Designing a minibinder against ribosomal protein L14e

The target is the 50S ribosomal protein L14e from Peptoniphilus, or possibly one domain of it.

Target sequence: MEKTTRLTLGQIVKATRGRDEGKVFVIKEIVDDKMVKIVDGKTRKLEKPKLKKVSHLIISKEKIDLEEVTSDKNLRQRLKETEVFRG

Starting binder, 92 residues: PSYLEQFLSYFSPEDQREIREGIERTKREDPDFDADRQLKILVELAKELGPERFRRIGDQFPITLAVMFGEEVANRLGGSIIEALIQVARAQ

Co-folded model of the target and the binder:
């Protein structure tokens, strides 16, 4: 396995299934190579990240530095500033 | 035609078989996997960003491509996959 395809905390993702479909999140926790927990500071808050299959996400290499995220509001602001999934 | 059929039309018959086999292997490991839905979202992103931005962002999806198609197909055909997504987006 080459390391260049590995999941990394803080990666910006877009959900492709479920109620979250079309919405943008960050990876807060990596459970294993098939499962992560995601947050957006709105419907999936930092205290209660949502378990998602990697196969139900589009995962970018772009990251938010989670150590710099101070609150759900701060996370929402950082996500609004990202352009990886925006035209 | 489905997004998968549109996407595959840009590949040789041999590559189409490899892509389909990769998708089937992924489905066996994850029965909820829906290649057509993933492709639709990527095509919509290609439309939204345009070809130049999508190509630059395309380097950023290696995990998603590996999950969708398997690592071997994603590594060998990754560039062609990005170009095919752009072509599907343009044809719509």
């Amino acid at each position: 396995m080459e390391k260049t395809t590995r999941l990394t905390l803080g990666q910006i993702v877009k959900a492709t299934r479920g109620r979250d479909e079309g919405k943008v999140f960050v990876i807060k926790e990596i459970v294993d190579d098939k499962m992560v927990k995601i947050v957006d500071g709105k419907t999936r808050k930092l205290e209660k990240p949502k378990l998602k299959k990697v196969s139900h996400l589009i995962i970018s290499k772009e990251k938010i530095d989670l150590e710099e995220v101070t609150s759900d509001k701060n996370l929402r602001q950082r996500l609004k500033e990202t352009e990886v999934f925006r035209g | 035609p489905s997004y998968l059929e549109q996407f595959l039309s840009y590949f040789s018959p041999e590559d189409q078989r490899e892509i389909r086999e990769g998708i089937e292997r992924t489905k066996r490991e994850d029965p909820d996997f829906d290649a057509d839905r993933q492709l639709k979202i990527l095509v919509e992103l290609a439309k939204e960003l345009g070809p130049e931005r999508f190509r630059r962002i395309g380097d950023q999806f290696p995990i998603t491509l590996a999950v969708m198609f398997g690592e071997e197909v994603a590594n060998r055909l990754g560039g062609s996959i990005i170009e095919a997504l752009i072509q599907v987006a343009r044809a719509q």

The site on the target centres on the strand Leu57 to Ile59. Around it lie loops carrying Thr5 to Leu7, the polar Thr16, Arg17 and Glu21, and the hydrophobic Val84 and Phe85. All structures and binding effects here are computed rather than measured.

Each mutant is made from the best design so far, the incumbent, and compared with it.

1. E48Y+T64V. Binder Glu48 only grazes the target's tail, while Thr64 rests on target Ile58 and hydrogen-bonds to the Ile59 backbone. With both replacements in place, the binder is predicted to bind far more loosely. No reliable pose emerges. Valine resembles threonine in shape but lacks its hydroxyl, so a lost hydrogen bond is a plausible cause, though the tyrosine may contribute.

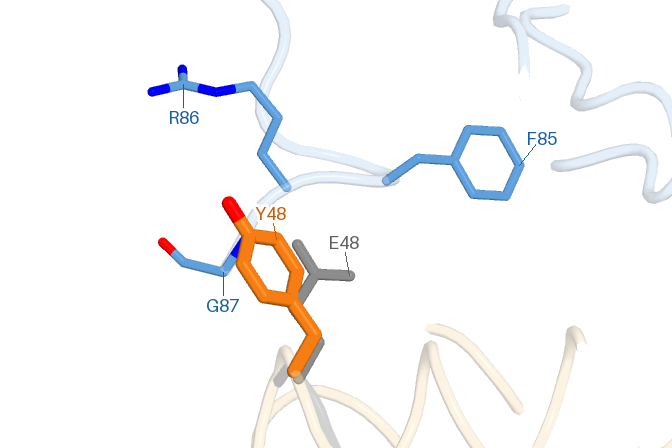
E48Y near target Phe85, Arg86 and Gly87, with the old side chain gray, the new one orange and target residues blue. Here and below, any dashes link polar atoms that lie close in one sampled model; the text follows the consensus of the predictions, so the two can differ.

2. D30L+I63Q. Binder Asp30, in a loop, forms a salt bridge with target Lys53 and a hydrogen bond with Ser55. Binder Ile63, in helix 5, nestles against target Thr5, Arg6, Leu7 and Ile59. The pair seems to diminish predicted affinity greatly. The complex cannot be modelled with confidence, but either mismatch could matter: leucine cannot make those polar bonds, and glutamine brings an amide to a largely nonpolar contact.

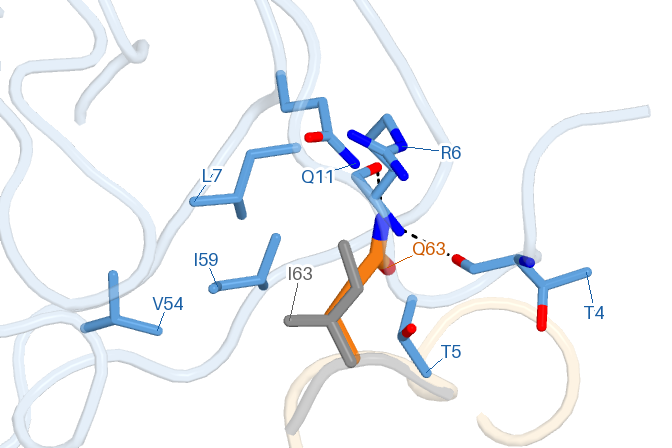
I63Q beside target Thr5, Arg6, Leu7 and Ile59.

3. Q60I. Binder loop residue Gln60 pairs backbone to backbone with target Lys61, lies against Lys61 and Glu62, and hydrogen-bonds to the latter. The computed outcome is a complex of about the same stability, so the start remains the incumbent. Isoleucine keeps the backbone bond and touches target Ser60. It is probably tolerated because that bond needs no particular side chain.

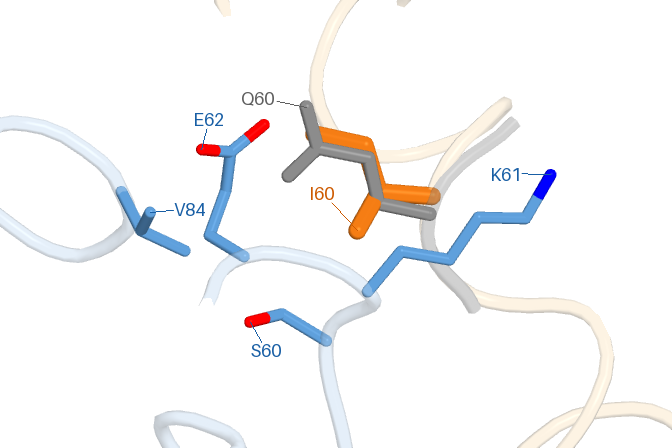
Q60I with target Ser60, Lys61, Glu62 and Val84.

4. Q38R. Binder Gln38, in helix 3, sits against target Thr16 and hydrogen-bonds to it and to the Leu57 backbone. In predicted binding, this mutant is impaired. Its placement on the target is uncertain. Arginine is longer and its side chain cannot accept hydrogen bonds, so it may fail to reproduce the amide's fit.

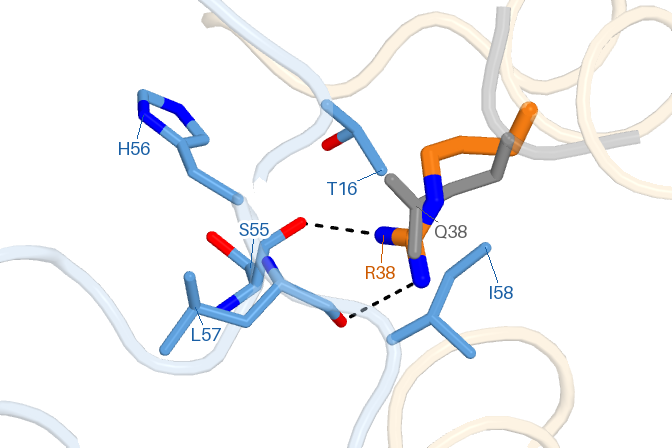
Q38R among target Thr16 and Ser55 to Ile58.

5. I41H. Binder Ile41, also in helix 3, contacts target Thr16 and Ile58. With histidine here, the binder is predicted to bind far more tightly, and this mutant becomes the incumbent. His41 lies against target Thr16 and Glu21 and hydrogen-bonds to Glu21. Elsewhere, binder Asp32 gains a salt bridge to target Arg17, binder Arg37 reaches target Thr16, and binder Gln60 adds a bond to the target's Lys61 backbone. The ring likely suits this polar edge because it both packs and offers the carboxylate a partner.

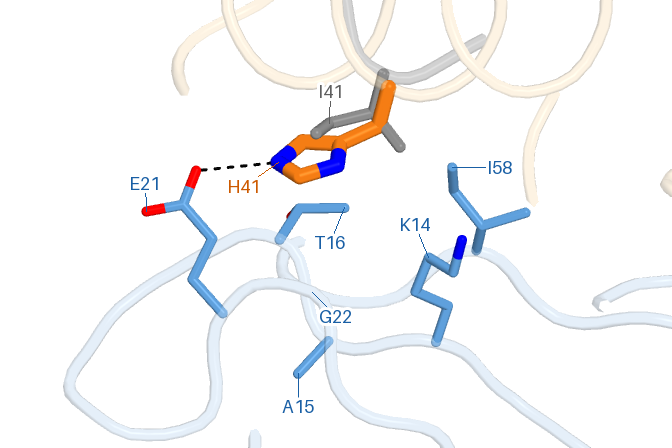
I41H near target Thr16, Glu21 and Ile58.

6. E71Q. Binder Glu71, in helix 6, just brushes target Thr4 and Thr5. The replacement seems to leave predicted affinity intact and is not kept. Glutamine makes no lasting contact, suggesting that this peripheral charge matters little. The salt bridge from binder Asp32 to target Arg17 disappears at no evident cost.

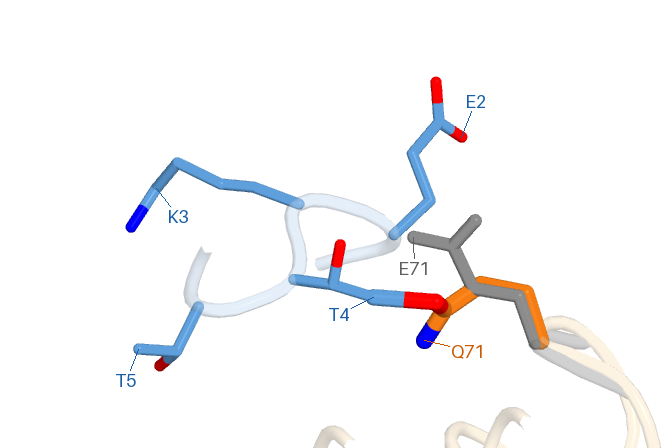
E71Q beside target Glu2 to Thr5.

7. N75Y. Binder Asn75, further along helix 6, has no persistent contact with the target. The modelled outcome is essentially unchanged stability, and the incumbent stays. Tyrosine finds no partner either, so its ring presumably adds nothing to the interface. Binder Asp32 again loses its bridge to target Arg17.

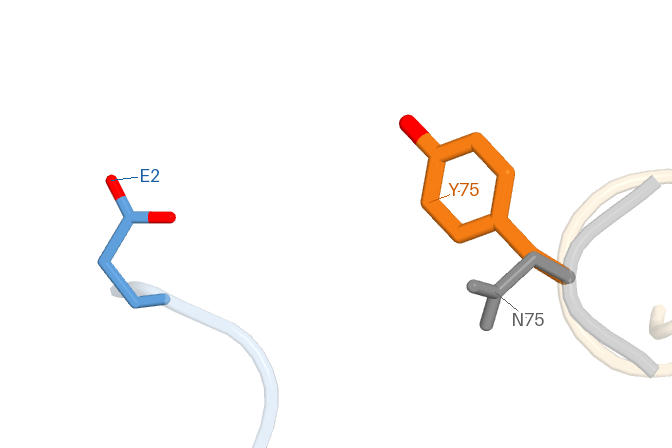
N75Y with target Glu2.

8. L45W+P62E. Binder Leu45, in helix 3, covers target Val84 and Phe85, and binder Pro62, in helix 5, meets target Thr5 and Lys61. Binding is predicted to be severely impaired. Tryptophan adds contact with target Ile58 and a bond to the Val84 backbone, and glutamate forms a salt bridge with target Lys61, while binder Arg37 leaves target Thr16. The added bulk or the loss of proline's rigidity may outweigh the new contacts, but the two cannot be separated.

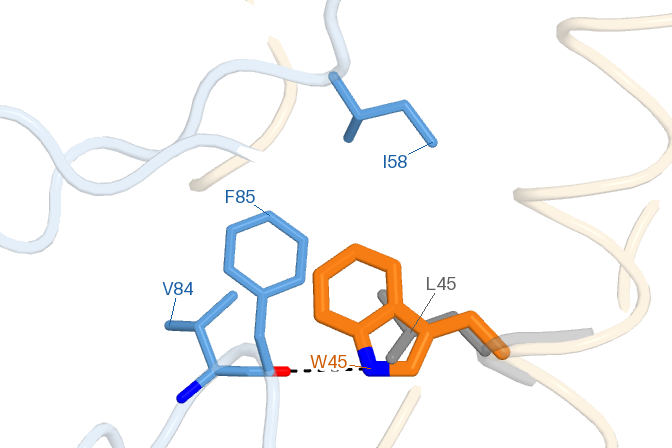
L45W near target Ile58, Val84 and Phe85.

9. L49F. In the incumbent, Leu49 of helix 3 scarcely reaches target Val84. With phenylalanine in place, the binder is expected to bind as before, and leucine is retained. The ring contacts target Val84, Phe85 and Arg86, but binder Ile57 loses its hold on Val84. One contact seems to be traded for another.

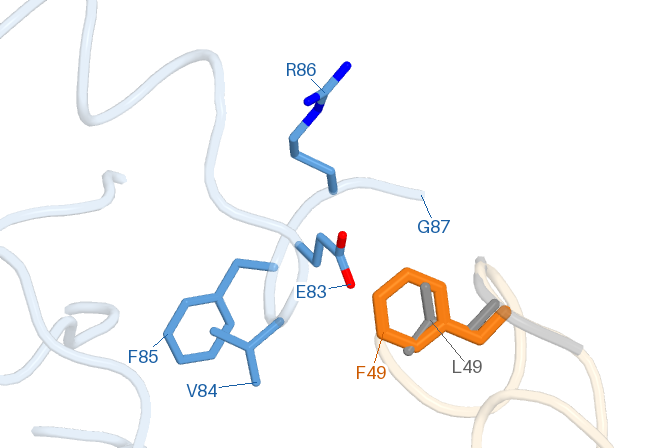
L49F alongside target Glu83 to Gly87.

10. T64H. The incumbent's Thr64, in helix 5, hydrogen-bonds to the target backbone at Leu57 and Ile59 and rests on Ile58. The replacement seems to diminish computed affinity sharply. Histidine keeps the target Leu57 and Ile58 contacts but loses the Ile59 bond, and contacts shift elsewhere. A small hydroxyl-bearing side chain probably fits this strand edge as a ring cannot.

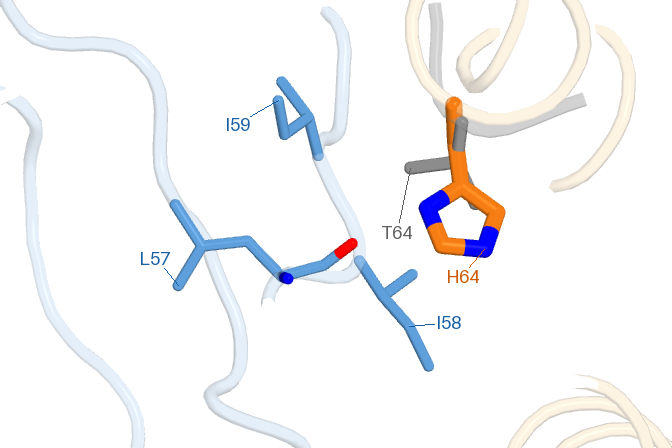
T64H against target Leu57, Ile58 and Ile59.

11. H41R+E71H. Binder His41 engages target Thr16 and Glu21, whereas binder Glu71 skims target Thr4 and Thr5. The predicted outcome is a strongly destabilized complex. Arginine keeps both neighbours and forms a salt bridge with target Glu21, and binder His71 stays marginal, but binder Gln60 loses bonds to the target backbone. Since E71Q is neutral, suspicion falls on the long, flexible arginine, although it is not tested alone.

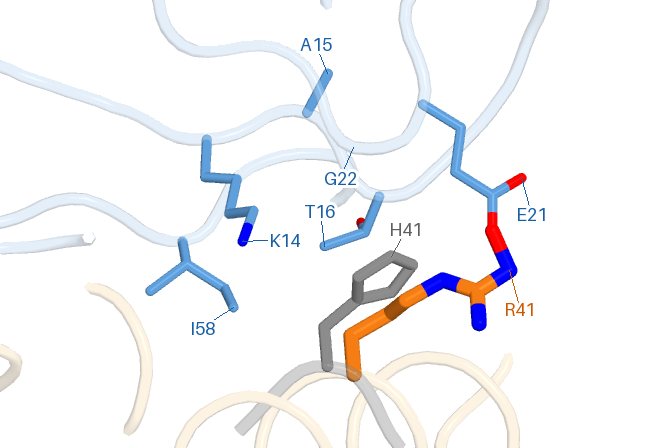
H41R near target Lys14, Thr16 and Glu21.

12. F61Y+I63V. Binder loop residue Phe61 sits among target Ile58, Ser60, Val84 and Phe85, and binder Ile63 spans target Thr5 to Leu7 and Ile59. Modelled binding is impaired. Tyrosine exchanges packing on target Val84 for a bond to its backbone, and the shorter valine no longer reaches target Arg6 or Leu7. Poorer nonpolar packing at either position could be responsible.

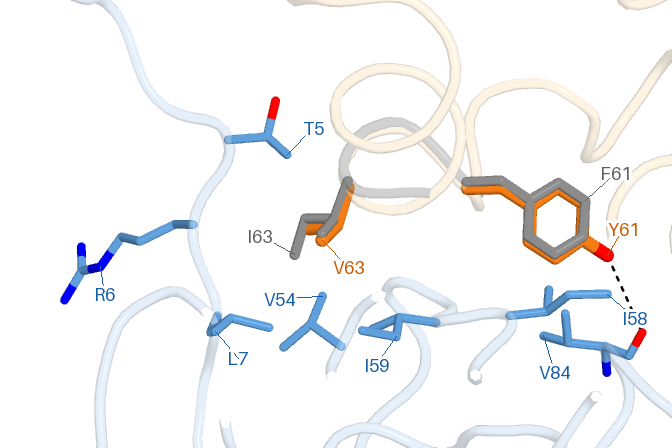
F61Y+I63V with target Thr5 to Leu7, Ile58, Ile59 and Val84.

13. V43I+Q60I. Binder Val43, in helix 3, makes no regular target contact. The incumbent's Gln60 bonds to the backbone of target Lys61 and Glu62 and touches Val84. With this pair, the binder is predicted to bind more loosely. Binder Ile60 keeps the backbone pairing and packs against target Ser60, Lys61 and Val84, but lacks the side-chain bonds. Q60I alone is neutral in the starting design, so either those bonds matter more now or V43I carries a cost.

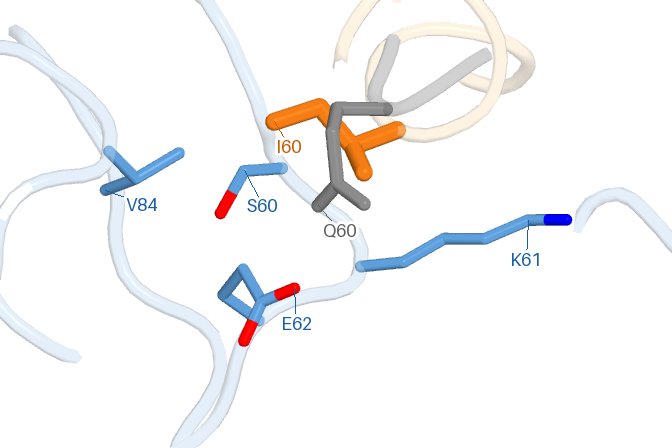
Q60I beside target Ser60, Lys61, Glu62 and Val84.

14. R53Q+Q60S. Binder Arg53, in helix 4, bonds to the backbone of target Glu83 and lies near the like-charged Arg86, while binder Gln60 holds target Lys61 and Glu62. The pair seems to diminish predicted affinity. Glutamine hardly reaches target Glu83, and serine touches target Ser60 but retains only the backbone pairing among the old bonds. The lost hydrogen bonds may outweigh any relief of repulsion.

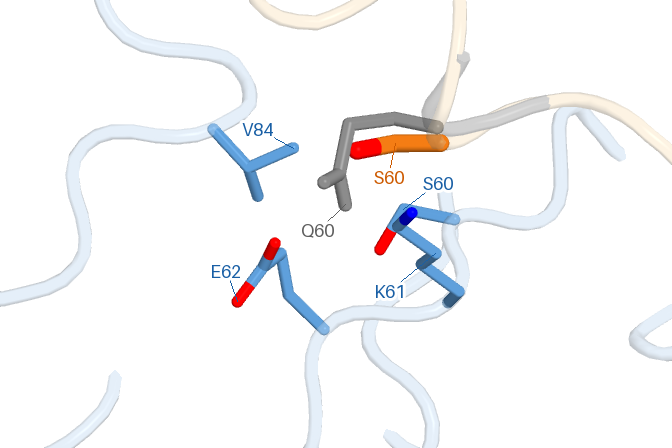
Q60S with target Ser60, Lys61, Glu62 and Val84.

15. E48N+N75R. Binder Glu48, in helix 3, lightly touches target Lys14 and Gly87, and binder Asn75 has no steady partner. The computed outcome is a more stable complex, and this mutant becomes the incumbent. Asparagine only grazes target Gly87, and arginine makes no lasting contact. The contacts do not explain the gain, and neither replacement can be credited alone.

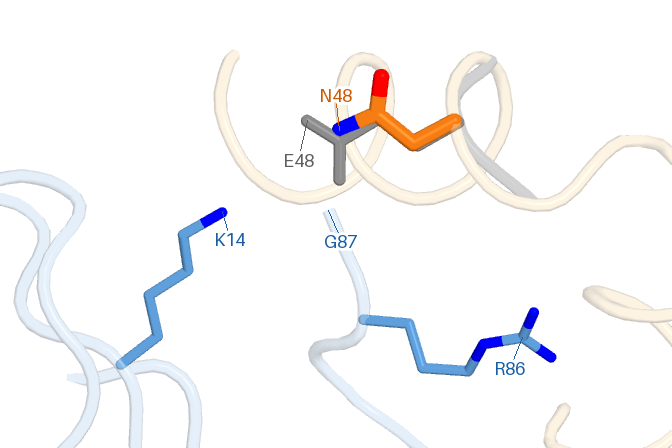
E48N near target Lys14, Arg86 and Gly87.

16. I57F. Binder Ile57, in helix 4, leans on target Val84. In predicted binding, the mutant is impaired, so isoleucine stays. Phenylalanine makes no sustained target contact, and binder Leu45 also loses target Val84. The larger ring probably fits poorly and disturbs the packing around it.

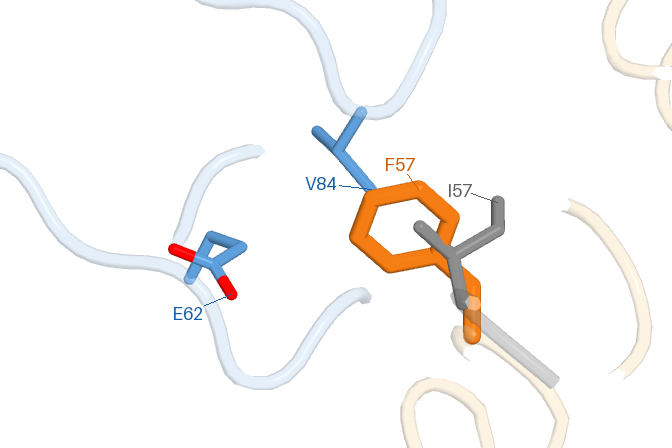
I57F with target Glu62 and Val84.

The best design is mutant 15, which carries I41H+E48N+N75R and is predicted to bind far better than the start.

Final sequence: PSYLEQFLSYFSPEDQREIREGIERTKREDPDFDADRQLKHLVELAKNLGPERFRRIGDQFPITLAVMFGEEVARRLGGSIIEALIQVARAQ

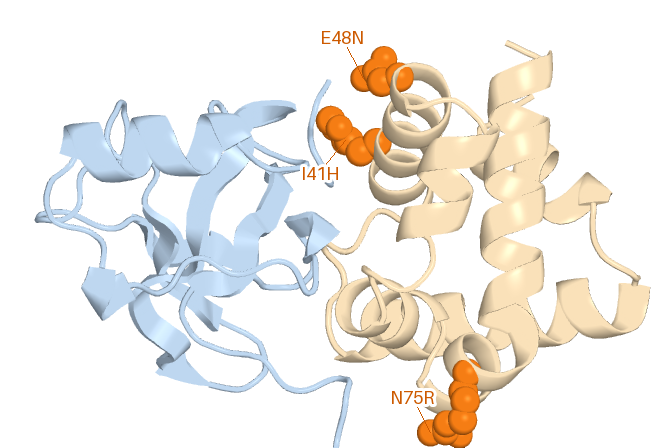
The final complex, with the target pale blue, the binder pale orange and side chains that differ from the start as orange spheres.

The predictions favor a binder that meets the target's central strand with well-fitted hydrogen bonds, from Gln38 and the small Thr64. They favor histidine at binder position 41, facing target Thr16 and Glu21. Nonpolar packing surrounds this core: binder Leu45, Ile57 and Phe61 cover the target's Val84 and Phe85 patch, and binder Ile63 reaches target Leu7 and Ile59. Binder Asp30 and Gln60 add polar links, though much of the evidence for these surrounding positions comes from paired replacements. At the binder's rim, Asn48 and Arg75 are favored together for unclear reasons.

The predictions argue against larger side chains at binder positions 38, 57 and 64 and, less certainly, against arginine at 41, tryptophan at 45, and a shorter or polar residue at 63. On this target, an added salt bridge or aromatic contact does not by itself ensure tighter predicted binding.